# Nanobody variants against a Hyphomicrobiales nucleotidyl transferase domain protein

The surface this nanobody covers combines a proline-containing loop, a hydrophobic helix face, and a strand leading into a short helix and another loop. It belongs to a polymerase nucleotidyl transferase domain-containing protein from Hyphomicrobiales.

Target sequence: MRRDELIEGILAEADAIRALGATALYIFGSRARDEARDDSDLDAYVDVAPERFGLVELVRLEDLLKSALQIEVQLSTRDALHPRLRARIEREAVRVL

Starting nanobody: QLQLVESGGGLVQAGGSLRLSCTASGFTFIMGWFRQGPGKEREFVASIWRSGRNIYYADSVKGRFTISRDNAKNTLYLQMNSLKSEDTAVYYCATHAYDTDSYDAVGGEIYWGKGTRVTVSS

The predicted pose of the binder on its target:
């Protein structure tokens, strides 16, 4: 799936994504660079409203994206990005929502 | 690789109490408990952020179960009081955490324990 199709698929779910407590969604890694192999996961992270976002919302959001895009998704929150990698990830990330 | 080990399950009479523990082998951010009863889909029980501030419960356990964590011990707890037969399930620890075994790891995975069985008899 090319990056533009990926972004369109995510945007089609924007209301559902926000309903689960995400306030922004970013993609990064090989799919954000449009360099992914067919078996590559989608790397994504979200900003969340902590007062209404817990582990069940994270599980459901990951499942929503996997179902909508029909690819494997590695979903994180911004705060759970690995500290040594965070600055790099944030620089390369593409905001979708 | 991050490992989650649950303990504390067992057989208990209705109205009784149990305390579950889950020890993580690495850094964890959001931790929680899910359960799967006989013939049922896995369901959410409770979750807690690393800060301890944001705590969520399924409606079916509010007022009876208390989630807590000790970050110094990398341990998650579930105090279960006033147990009912419908609480019978395998209880799974889950966490949102780093993958410390891969340089390509960026965080964002959800890790699951193997589960601990709780049986509530009448």
């Amino acid at each position: 799936m090319r990056r533009d199709e990926l972004i369109e698929g995510i945007l089609a779910e924007a209301d559902a994504i926000r309903a689960l407590g995400a306030t922004a969604l970013y993609i990064f890694g090989s799919r954000a660079r449009d360099e992914a192999r067919d078996d590559s996961d989608l790397d994504a992270y979200v900003d969340v409203a902590p007062e209404r976002f817990g582990l069940v919302e994270l599980v459901r959001l990951e499942d929503l994206l996997k179902s909508a895009l029909q690819i494997e998704v590695q979903l994180s929150t911004r705060d759970a990005l690995h500290p040594r990698l965070r600055a790099r990830i944030e620089r390369e990330a593409v905001r979708v929502l | 690789q991050l490992q989650l080990v649950e303990s504390g399950g067992g057989l208990v009479q209705a109205g009784g109490s149990l305390r579950l523990s889950c020890t993580a082998s690495g850094f964890t951010f959001i931790m929680g408990w899910f359960r799967q009863g006989p013939g049922k889909e896995r369901e959410f029980v409770a979750s807690i952020w690393r800060s301890g501030r944001n705590i969520y419960y399924a409606d079916s356990v509010k007022g009876r179960f208390t989630i807590s964590r000790d970050n110094a011990k990398n341990t998650l707890y579930l105090q279960m009081n006033s147990l009912k037969s419908e609480d019978t399930a395998v209880y799974y620890c889950a966490t949102h955490a780093y993958d410390t075994d891969s340089y390509d790891a960026v965080g964002g995975e959800i890790y699951w324990g193997k589960g601990t069985r709780v049986t509530v008899s009448s």

All structures here are predicted, and every binding outcome is computed from them rather than measured. Residues are numbered sequentially along each chain, not by an antibody scheme. Each round makes one mutation in the running best, initially the starting nanobody.

## The long binding loop and the target's helices

Round 1. Under A105P, predicted affinity for the target goes down. Binder Ala105 only grazes target Leu85, yet the proline variant has no reliable pose. Proline may restrict the backbone in a way this loop cannot accommodate.

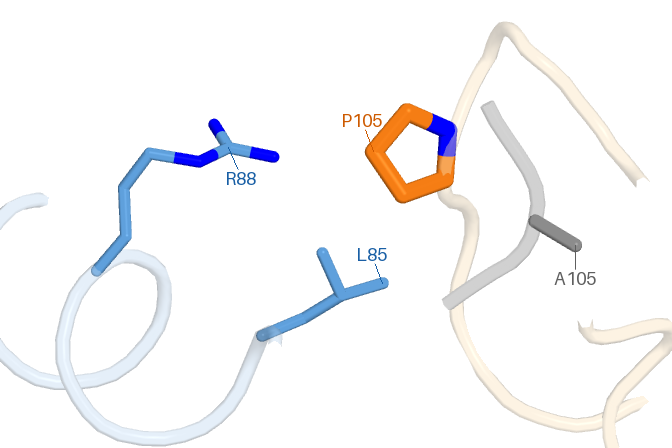
A105P near target Leu85 and Arg88, with the old side chain gray, the new one orange and target residues blue. In every panel, a dashed line is a polar contact in that particular model; some don't hold up in repeat predictions, and the text doesn't count them.

Round 2. The model says V106P weakens the interface. Binder Val106 rests against target Phe28 and shares a backbone hydrogen bond with target His82. The variant cannot be placed with confidence, perhaps because proline, lacking an amide hydrogen, disrupts that backbone pairing.

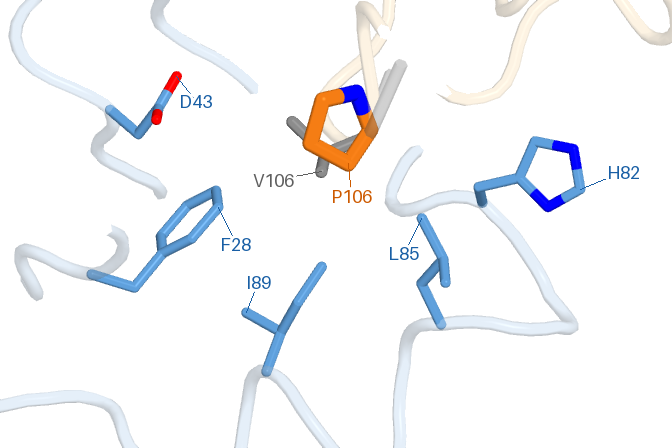
V106P beside target Phe28, His82 and Leu85.

Round 3. I110V is flagged in the prediction as probably looser than the running best. Binder Ile110 lies against Leu58 and Val59 on the target's hydrophobic helix. Valine leaves the pose uncertain and, being a carbon smaller, may cover that patch less fully.

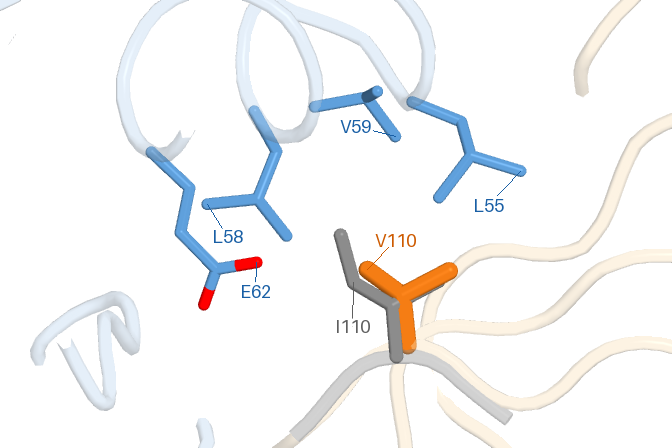
I110V facing target Leu58 and Val59.

## The Pro50 loop and the adjoining helix

Round 4. The binder is changed by N54R, and the predicted result is impaired binding. Binder Asn54 touches target Pro50, whereas the arginine variant finds no dependable pose. A long, charged side chain may be a poor partner for the nonpolar proline ring.

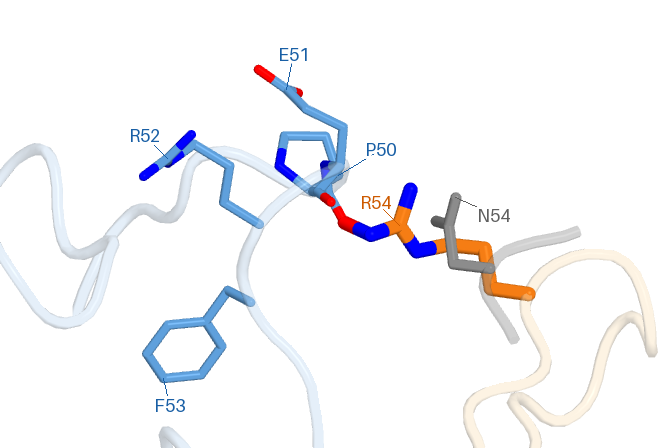
N54R beside target Pro50, Glu51 and Arg52.

Round 5. Under I110W, modelled affinity falls. Isoleucine's fit against target Leu58 and Val59 gives way to an uncertain placement. Tryptophan is also hydrophobic, but its broad ring may be too bulky here.

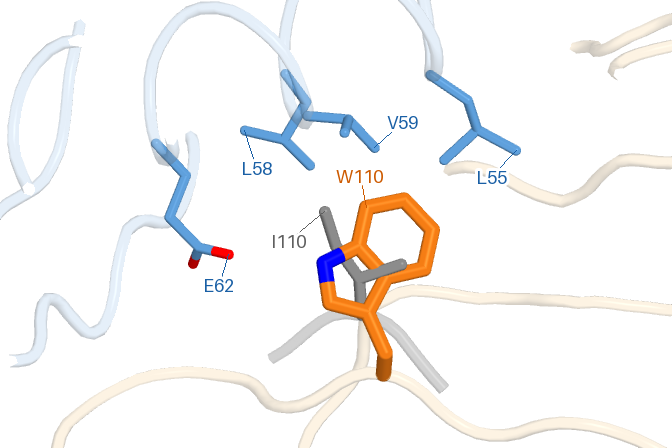
I110W with target Leu55, Leu58 and Val59.

Round 6. According to the model, I110H weakens the interface. No convincing pose emerges to replace isoleucine's packing with target Leu58 and Val59. A polar ring plausibly suits those aliphatic side chains less well.

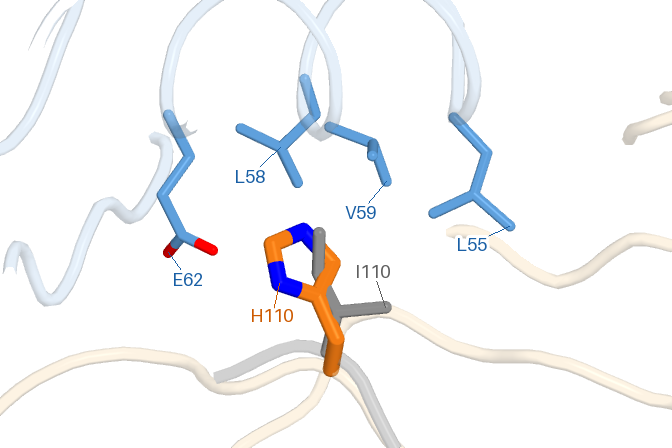
I110H with target Leu58, Val59 and Glu62.

## Around target Ala80, Ser76 and Leu58

Round 7. The prediction flags F29Y as probably looser than the running best. Binder Phe29 leans on target Asp79 and Ala80, while tyrosine leaves the docking unresolved. Its added hydroxyl may crowd the site or be buried without a partner.

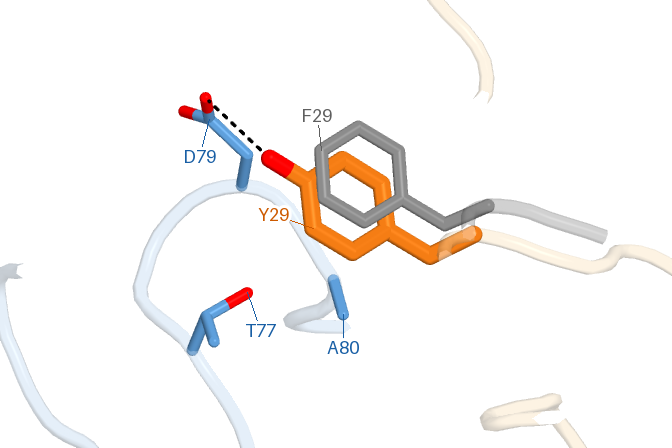
F29Y beside target Thr77, Asp79 and Ala80.

Round 8. The binder takes H96W, and computed binding suffers. Binder His96 nestles among target Leu58, Ser76, Thr77 and Ala80 and hydrogen-bonds to the Thr77 backbone. The variant has no trustworthy pose, which suggests that tryptophan overfills this space or cannot keep the bond.

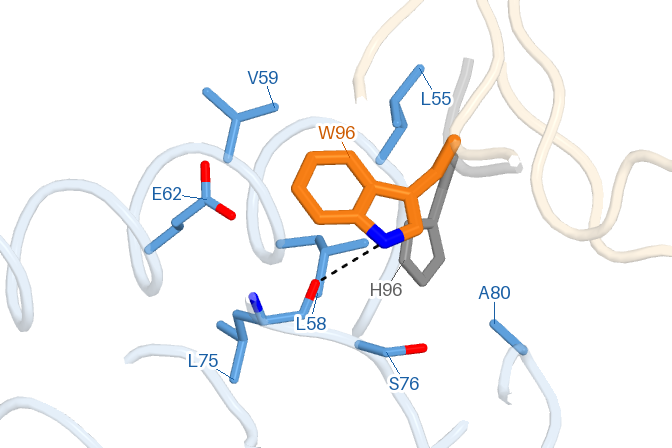
H96W among target Leu58, Ser76 and Ala80.

Round 9. Under I110M, expected affinity drops. Methionine offers target Leu58 and Val59 a flexible, unbranched chain in place of isoleucine, and the pose becomes doubtful. With valine, tryptophan and histidine also faring worse, the site seems to select for shape as well as hydrophobicity.

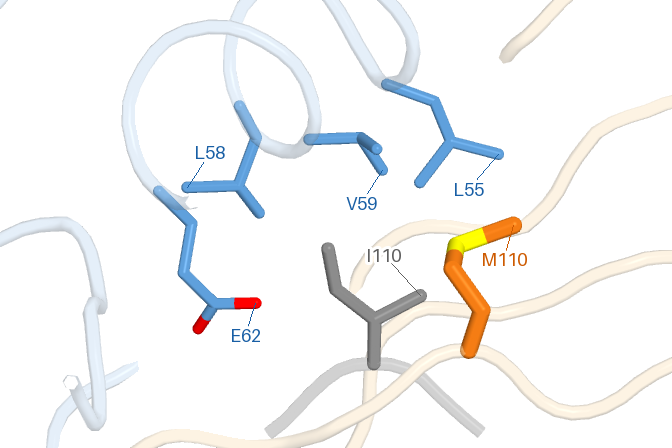
I110M facing target Leu58 and Val59.

Round 10. The model says G107K weakens the interface. Binder Gly107 just brushes target Ser76 and Ala80, and the lysine variant is not reliably docked. The loop may need glycine's small size or backbone freedom here.

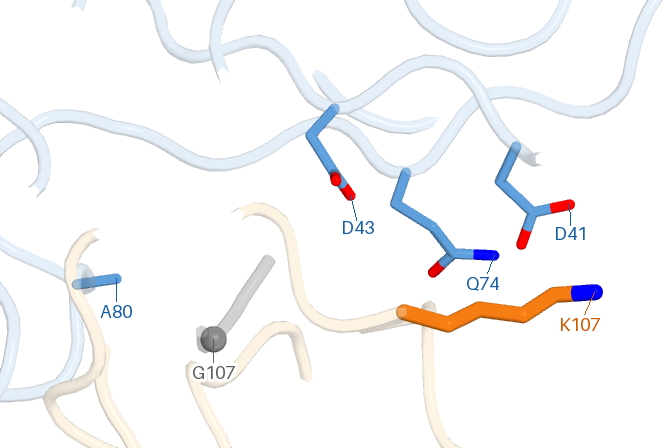
G107K laid onto the earlier design's pose, near target Asp41, Asp43, Gln74 and Ala80.

Round 11. E109W is flagged by the model as probably looser than the running best. Binder Glu109 has only marginal contact with target Gln74 and Leu75, and tryptophan yields no clear pose. The contacts do not explain this result. The starting nanobody remains the running best.

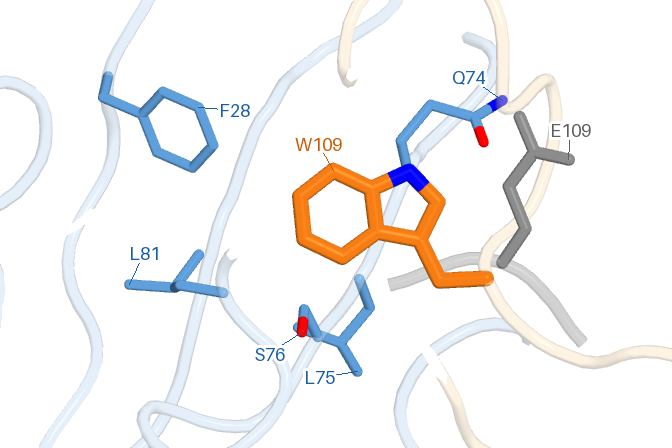
E109W near target Gln74, Leu75 and Ser76.

## The target stretch from Pro50 to Leu55

Round 12. The binder is changed by I30L, with essentially no net effect on predicted binding. Binder Ile30 contacts target Leu55, and leucine reaches target Phe53 and Gly54 as well. The wider contact brings no evident gain, so Ile30 stays.

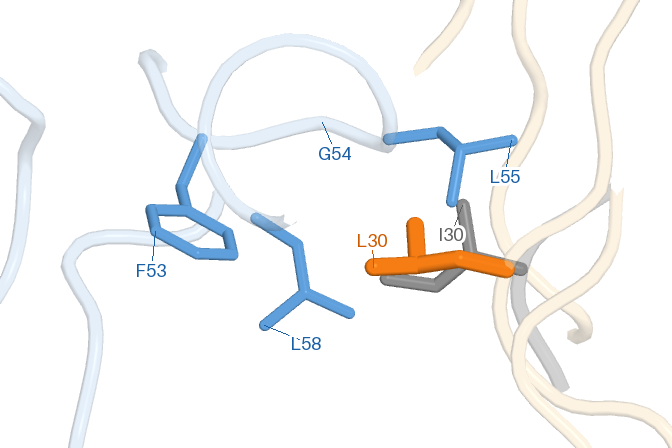
I30L beside target Phe53, Gly54 and Leu55.

Round 13. Under N54Y, predicted affinity goes up. Binder Asn54 meets only target Pro50, while tyrosine spans both Pro50 and Glu51. Elsewhere, binder Ser47 gains a hydrogen bond to the backbone of target Leu55. Aromatic rings pack well against proline, which may be what tyrosine offers over asparagine and arginine. N54Y is carried forward.

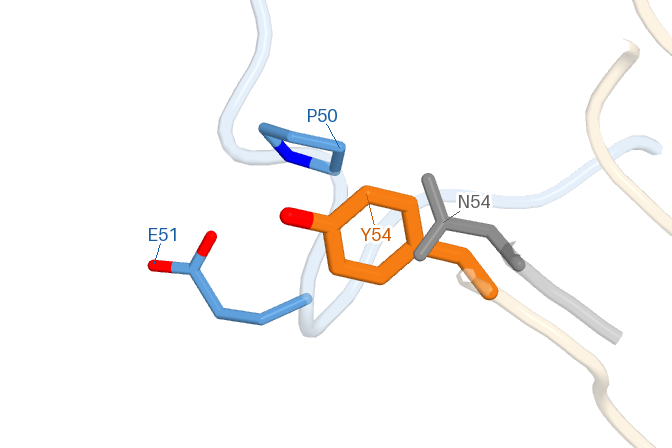
N54Y against target Pro50 and Glu51.

## The target stretch from Ser76 to Arg84

Round 14. The model says G108L greatly weakens the interface. In the running best, the backbone of binder Gly108 hydrogen-bonds to target Ser76 and to the backbone of target Ala80. With leucine there is no credible pose, possibly because a side chain blocks such a close approach. Gly108 stays.

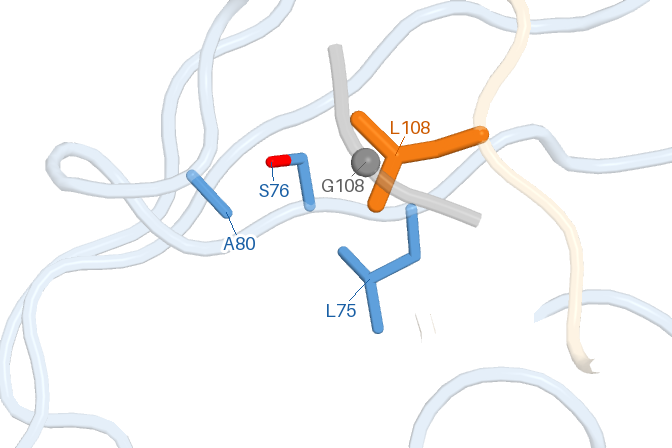
G108L near target Leu75, Ser76 and Ala80.

Round 15. The prediction flags Y103E as probably tighter than the running best. Binder Tyr103 has no consistent partner, whereas glutamate forms a salt bridge with target Arg84. Meanwhile, binder Phe29 loses contact with target Asp79, and binder His96 loses its hydrogen bonds to target Thr77. The charge pairing appears to outweigh these losses, and Y103E joins N54Y.

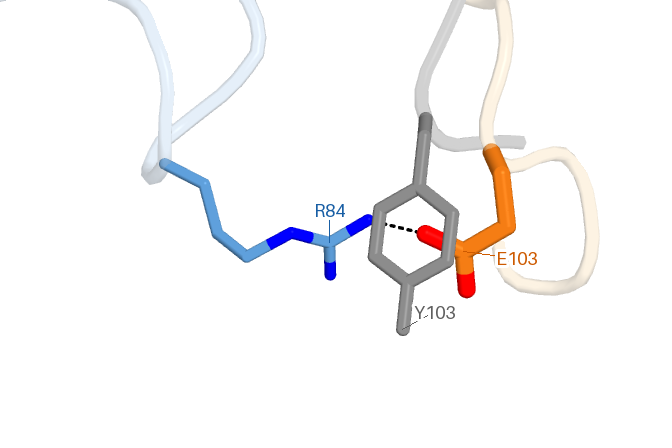
Y103E beside target Arg84.

## The Phe53 and Asp79 patches of the target

Round 16. The binder takes W49L, and what follows is a large impairment in modelled binding. Binder Trp49 covers target Val48, Pro50 and Phe53 and hydrogen-bonds to the Phe53 backbone. Leucine makes no lasting contact, presumably because it lacks the indole's reach and its hydrogen-bond donor. Binder Ile30 also loses target Phe53, and binder Ser47 loses its packing and hydrogen bond with target Leu55, although binder Phe29 regains target Asp79. Trp49 stays.

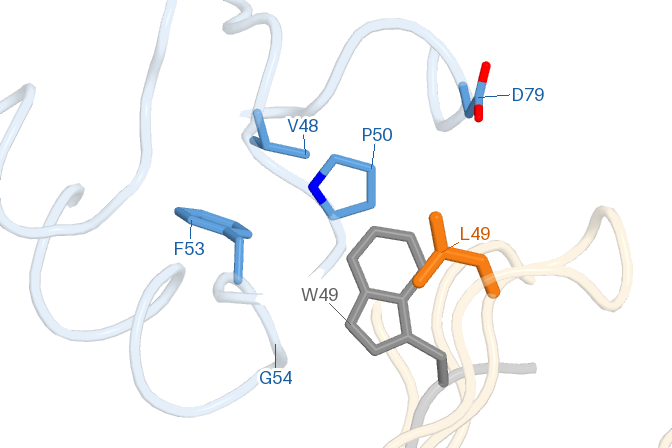
W49L with target Val48, Pro50 and Phe53.

Round 17. Under F29L, computed affinity rises. Binder Phe29 at this point touches only target Ala80, while leucine contacts Asp79 too. Binder His96 recovers its hydrogen bonds to target Thr77 and its packing with Ala80. In exchange, binder Phe34 and Val106 lose contact with target Val56 and Leu85, respectively, and binder Gly108 loses its hydrogen bond to target Ser76. Given the tyrosine result, this site seems to prefer a smaller nonpolar side chain. F29L is kept.

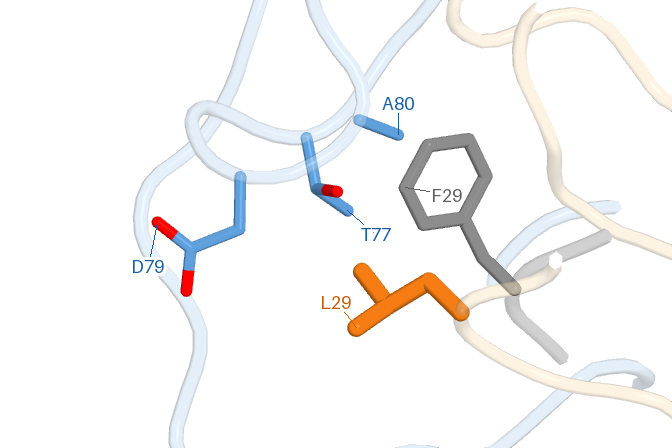
F29L beside target Thr77, Asp79 and Ala80.

## The whole interface

The overall best design combines F29L, N54Y and Y103E. Its interface is modelled with confidence, and its predicted binding is far better than that of the starting nanobody.

Final sequence: QLQLVESGGGLVQAGGSLRLSCTASGFTLIMGWFRQGPGKEREFVASIWRSGRYIYYADSVKGRFTISRDNAKNTLYLQMNSLKSEDTAVYYCATHAYDTDSEDAVGGEIYWGKGTRVTVSS

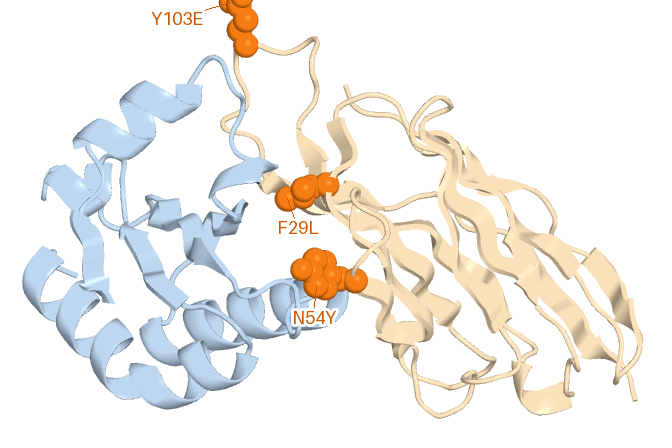
The final complex, with the target pale blue, the binder pale orange and the side chains changed by F29L, N54Y and Y103E as orange spheres.

At the target's Pro50 loop, the predictions favor aromatic side chains. Binder Trp49 supplies broad packing and a hydrogen bond, and binder Tyr54 covers target Pro50 and Glu51. Binder Tyr56, not varied here, bonds to that loop's backbone.

Along the target's hydrophobic helix, they favor nonpolar partners: isoleucine at binder position 110 and either isoleucine or leucine at 30, alongside the unvaried Phe34 and Phe44. Around target Thr77 and Ala80, they favor leucine at binder position 29 and histidine at 96. Glutamate at binder position 103 complements target Arg84, although the final model shows this contact as packing rather than a salt bridge.

The predictions argue against proline at binder positions 105 and 106, large side chains in place of Gly107 or Gly108, and tryptophan at 96 or 109. They also disfavor tyrosine at 29, arginine at 54, all the replacements tried for Ile110, and shrinking Trp49 to leucine. The largest predicted penalties come at binder Trp49 and Gly108, which makes these the first positions to preserve.